Editing a nanobody against a bacterial NUDIX hydrolase

The target is a bacterial NUDIX hydrolase, possibly a single domain of it: MHAQPKLTVDAVVFDGEDRLLLIKRKSAPFKGYYALPGGFVEVGETVEQAACRELMEETGVTAKKPQLVGIYSAPGRDPRGHVVSIAFLMELTKATAKAGDDAAAAEFVTDWRSKQLAFDHNKIVSDAVALRRERRK

The starting nanobody, numbered sequentially along the chain: QVQLQESGGGLVQAGGSLRLSCAASGSTSNIYEMGWYRQAPGKLRELVAAITTLDFTQYADSVKGRFTISRDNAKNTVYLQMNSLKAEDTAVYYCNAETFVDTKDYSYWGQGTQVTVSS

All structures and outcomes here are computed predictions, with nothing measured in a lab.

Round one edits the binder's Tyr32 to Met. This CDR1 tyrosine lies against target loop residues Ala28, Pro29, Pro79 and Arg80, and hydrogen bonds to the Ala28 backbone. Predicted binding falls far behind that of the parent, the best design so far, which stays. The variant cannot be placed reliably on the target. A flexible chain is probably a poor substitute for a flat ring beside those prolines.

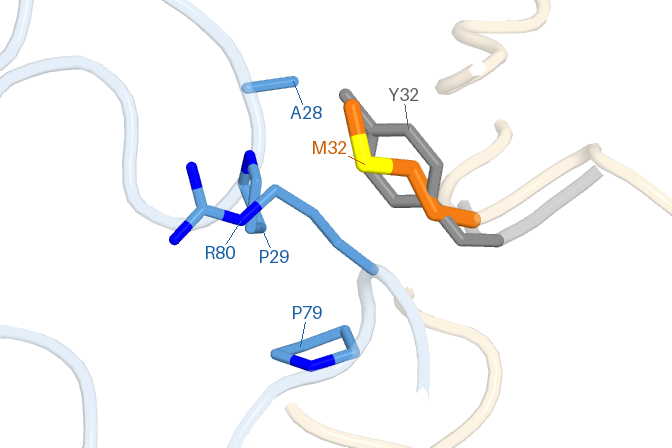
Tyr32 to Met near target Ala28, Pro29, Pro79 and Arg80, with the old side chain gray, the new one orange and target residues blue. Throughout, dashed lines are the polar contacts of just the one model drawn; the discussion ignores those that don't recur across predictions.

Round two edits Phe100 to Val in CDR3, where the ring rests on the target's Lys6, Phe40 and Arg80. The modelled hold becomes much looser, and the edit is dropped. No dependable complex emerges. Valine is likely too short to reach across this patch.

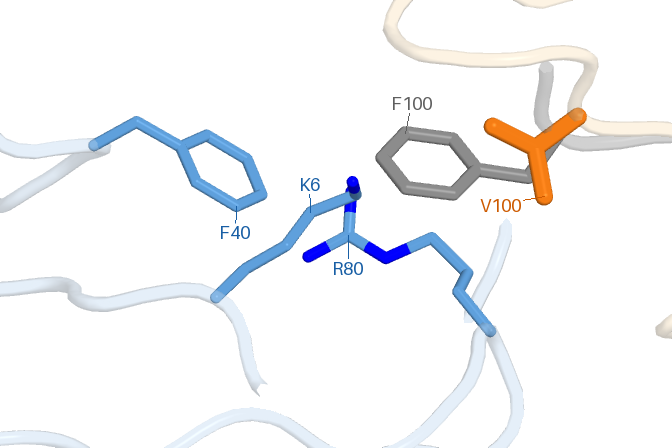
Phe100 to Val, overlaid on the parent's pose, with target Lys6, Phe40 and Arg80.

Round three edits Thr52 to Asn in CDR2. The threonine sits against the target's Pro79. Compared with the parent, the variant's predicted binding is far inferior, so it is discarded. Its position on the target is uncertain. Asparagine lacks threonine's methyl group and branched shape, which may be what suits the proline.

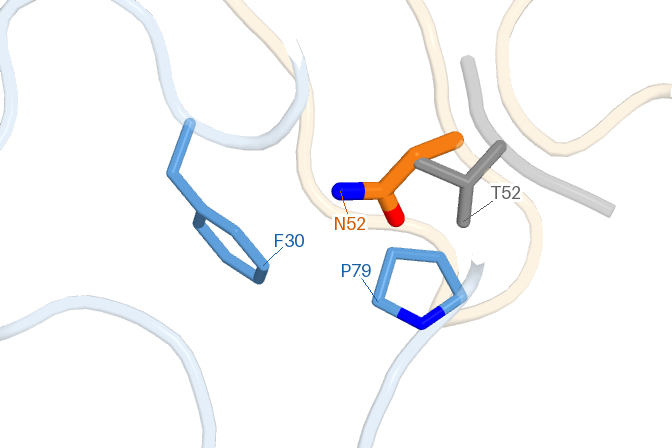
Thr52 to Asn beside target Phe30 and Pro79.

Round four edits Phe100 to Trp, again replacing the ring that meets the target's Lys6, Phe40 and Arg80. Computed affinity comes out about even, and the parent stays. Tryptophan keeps target Phe40 and Arg80, gives up Lys6, and reaches Gly81 and Val83. Together with the valine result, this suggests a large aromatic face matters more than its exact outline.

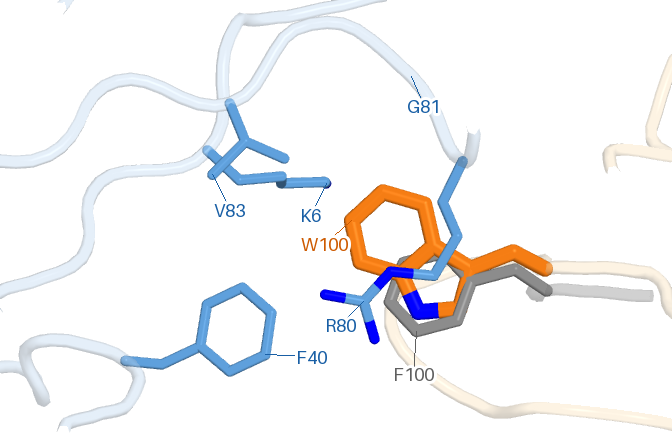
Phe100 to Trp among target Lys6, Phe40, Arg80, Gly81 and Val83.

Round five edits Leu54 to Ala in CDR2, where leucine contacts the target's Gly76 and Pro79. The prediction is weaker binding than the parent's, and the edit is set aside. There is no trustworthy arrangement to inspect, but a lone methyl may offer this loop too little surface.

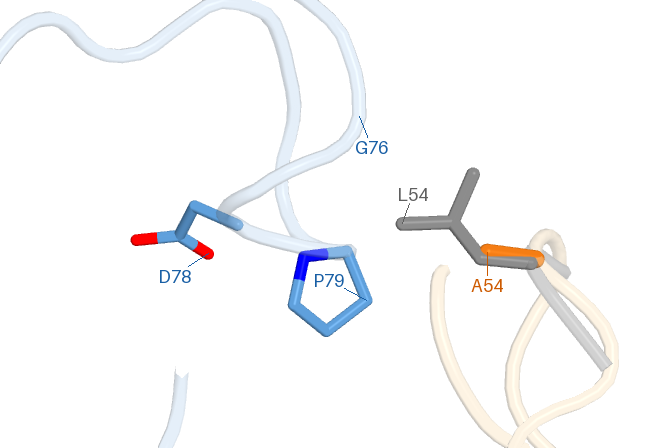
Leu54 to Ala near target Gly76, Asp78 and Pro79.

Round six edits Thr52 to Tyr, at the contact with the target's Pro79. This is expected to lower affinity sharply, leaving the parent in place. The binding geometry is unresolved. Rings often pair well with proline, but this spot may have no room for one.

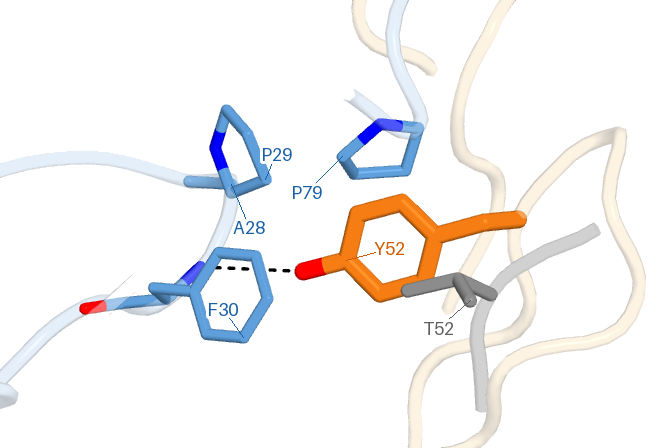
Thr52 to Tyr with target Ala28, Pro29, Phe30 and Pro79.

Round seven edits Glu98 to Ala in CDR3. The glutamate touches the target's Ala28. Predicted binding trails the parent's, so glutamate stays. The variant finds no convincing placement. That modest contact hardly explains the loss, and the side chain may also support the binder's own loop.

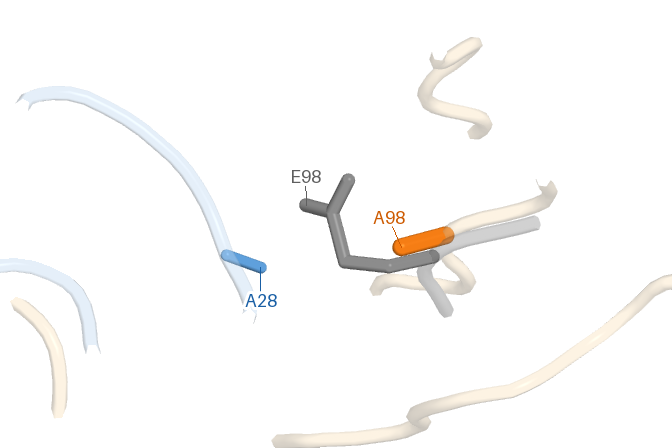
Glu98 to Ala next to target Ala28.

Round eight edits Thr52 to Ile, once more against the target's Pro79. The computed hold loosens greatly, and the parent is retained. No well-defined complex results. Isoleucine preserves the branching but is larger and has no hydroxyl, so all the replacements point toward a need for threonine's particular mix of size, shape and polarity.

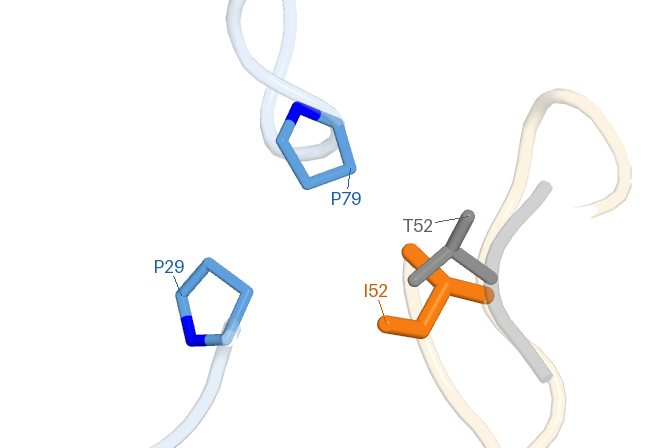
Thr52 to Ile near target Pro29 and Pro79.

Round nine edits Leu54 to Tyr, where leucine leans on the target's Gly76 and Pro79. In the prediction, binding is inferior to the parent's, and the edit is left behind. How it would dock is unclear. A long ring may crowd the loop, so extra bulk looks no more useful than trimming to alanine.

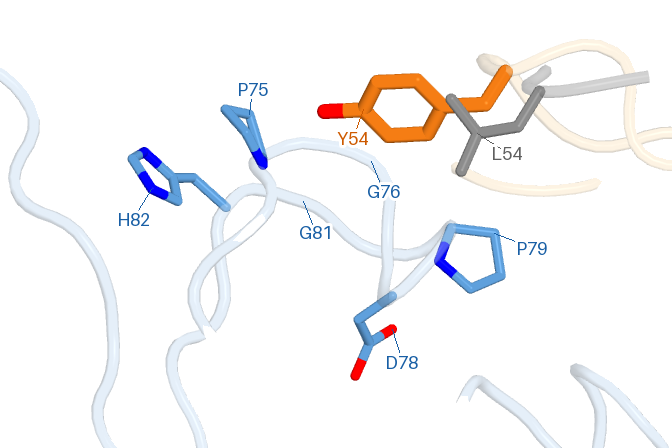
Leu54 to Tyr with target Pro75, Gly76, Asp78, Pro79, Gly81 and His82.

Round ten edits Glu98 to Pro, replacing the side chain beside the target's Ala28. Modelled affinity comes out far behind, and the parent stands. No reliable bound structure is obtained. Proline removes the glutamate, as alanine does, but also restricts the backbone and takes away its amide hydrogen, which could distort the base of CDR3.

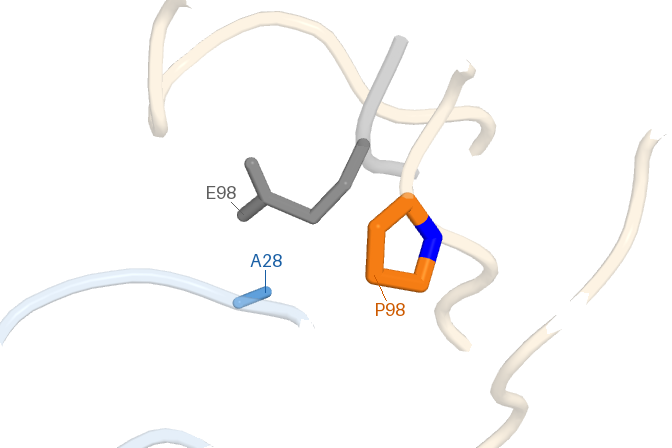
Glu98 to Pro beside target Ala28.

Round eleven edits Leu54 to Thr, at the contact with the target's Gly76 and Pro79. Predicted binding improves, and this variant becomes the parent. Threonine touches only Pro79 in this model, so added contact does not explain the gain. Perhaps a compact, partly polar side chain suits the loop, offering more surface than alanine without the bulk of leucine or tyrosine.

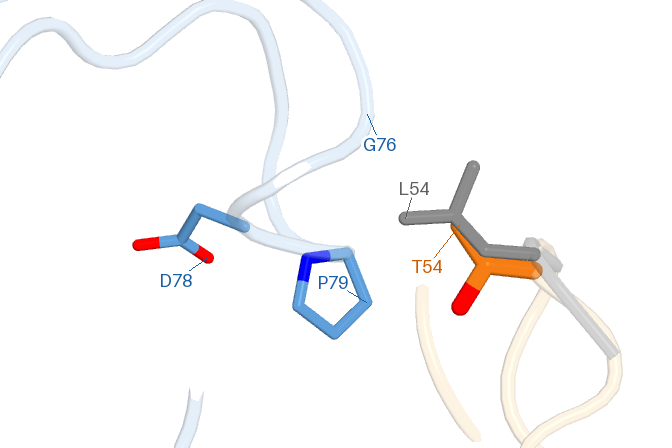
Leu54 to Thr near target Gly76, Asp78 and Pro79.

Round twelve edits Phe56 to Leu in CDR2 of the new parent. The phenylalanine nestles against the target's Phe30 and Tyr33. The edit is expected to cut affinity heavily and is not kept. The variant has no credible docked position. Leucine is still hydrophobic, so the likely loss is ring-to-ring contact and reach.

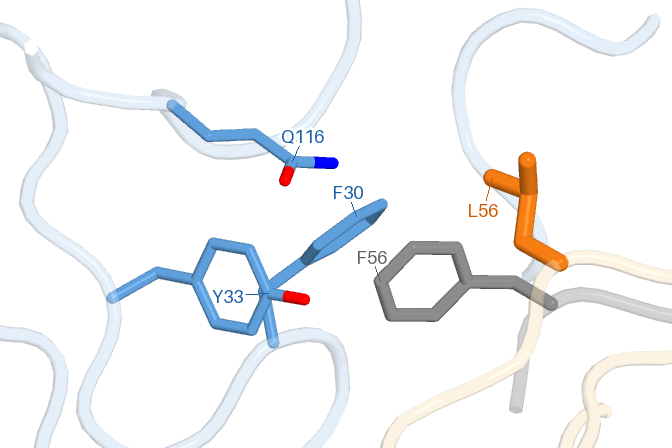
Phe56 to Leu with target Phe30, Tyr33 and Gln116.

Round thirteen edits the binder's Glu33 to Arg. This CDR1 residue only grazes the target's Ala28, Pro29 and Phe30. Computed binding lags far behind the parent's, so glutamate remains. The complex cannot be modelled with any certainty. Such faint contacts do not account for the drop, though a longer side chain of opposite charge could crowd the interface or be repelled by the target's Lys31.

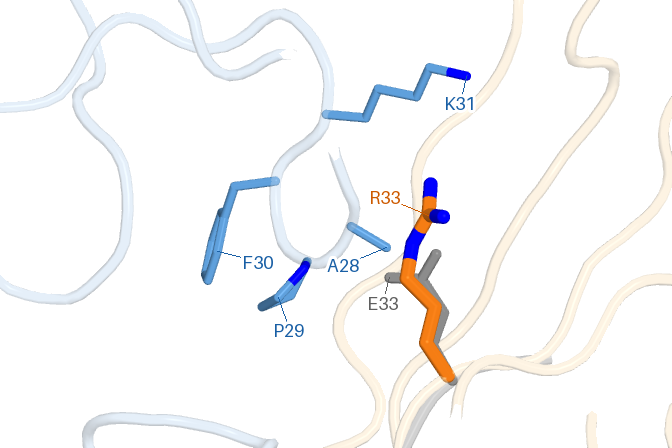
Glu33 to Arg, overlaid on the parent's pose, with target Ala28, Pro29, Phe30 and Lys31.

Round fourteen edits Thr103 to Tyr in CDR3, where threonine meets Lys6 and Phe40 on the target's strands. The predicted hold becomes much tighter, and the new parent carries both Thr54 and Tyr103. Tyrosine touches the same residues. Its broad ring probably covers the lysine's hydrocarbon stem and the phenylalanine more fully than threonine can.

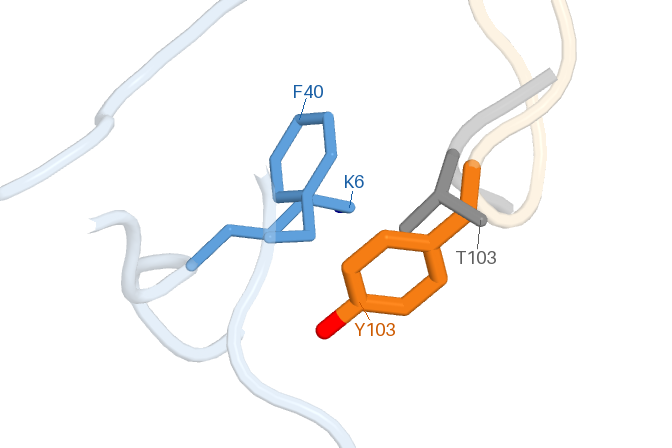
Thr103 to Tyr beside target Lys6 and Phe40.

Round fifteen edits the binder's Tyr32 to Phe. The tyrosine contacts target Ala28, Pro29, Pro79 and Arg80, with a hydrogen bond to the Ala28 backbone. Modelled binding is superior to the parent's, and the edit is kept. Phenylalanine retains those neighbors but loses the hydrogen bond. Read alongside the methionine result, this suggests the ring is what counts, and that burying the hydroxyl may cost more than its bond repays.

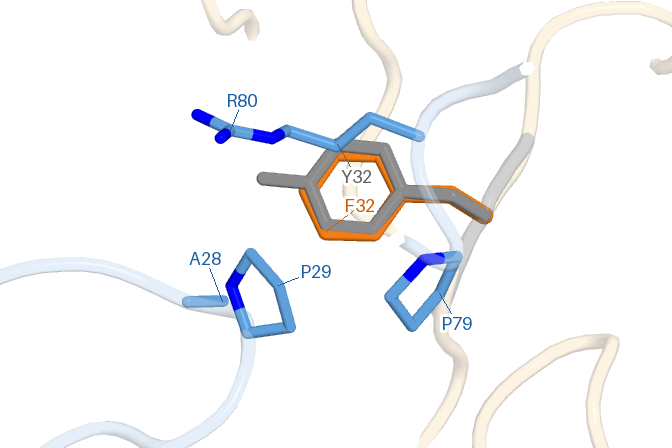
Tyr32 to Phe among target Ala28, Pro29, Pro79 and Arg80.

The best design combines Leu54 to Thr, Thr103 to Tyr and Tyr32 to Phe. It has a confidently modelled interface and is predicted to bind far better than the starting nanobody: QVQLQESGGGLVQAGGSLRLSCAASGSTSNIFEMGWYRQAPGKLRELVAAITTTDFTQYADSVKGRFTISRDNAKNTVYLQMNSLKAEDTAVYYCNAETFVDYKDYSYWGQGTQVTVSS

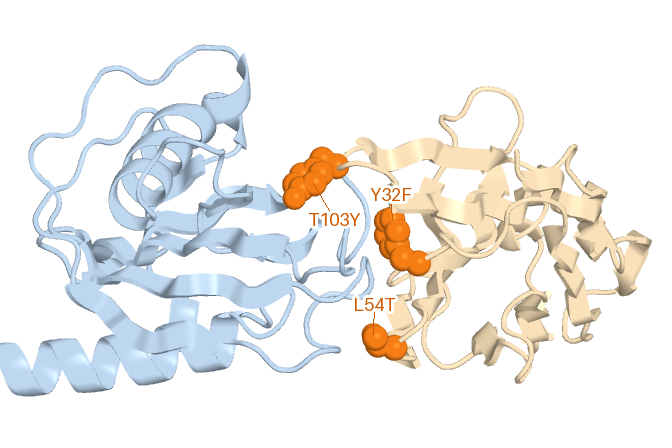
The whole final complex, with the target pale blue, the binder pale orange and side chains that differ from the start as orange spheres.

For this target, the predictions favor aromatic rings at four binder positions. Phe32 bridges the target loops bearing Pro29 and Pro79, and Phe56 meets target Phe30 and Tyr33. Phe100 and Tyr103 share the target's Lys6 and Phe40, with tryptophan about equally acceptable at binder position 100.

Around the target's Pro79, they favor compact threonines at binder positions 52 and 54, the latter also touching target Gly76 in the final model. The binder's Thr53 and Gln58 hydrogen bond to the backbones of target Pro79 and Lys31, respectively, though neither is tested by an edit.

The predictions argue against swapping the binder's interface rings for aliphatic side chains, replacing Thr52, or putting alanine or tyrosine at position 54. They also favor leaving its Glu33 and Glu98 alone, however minor their contacts look.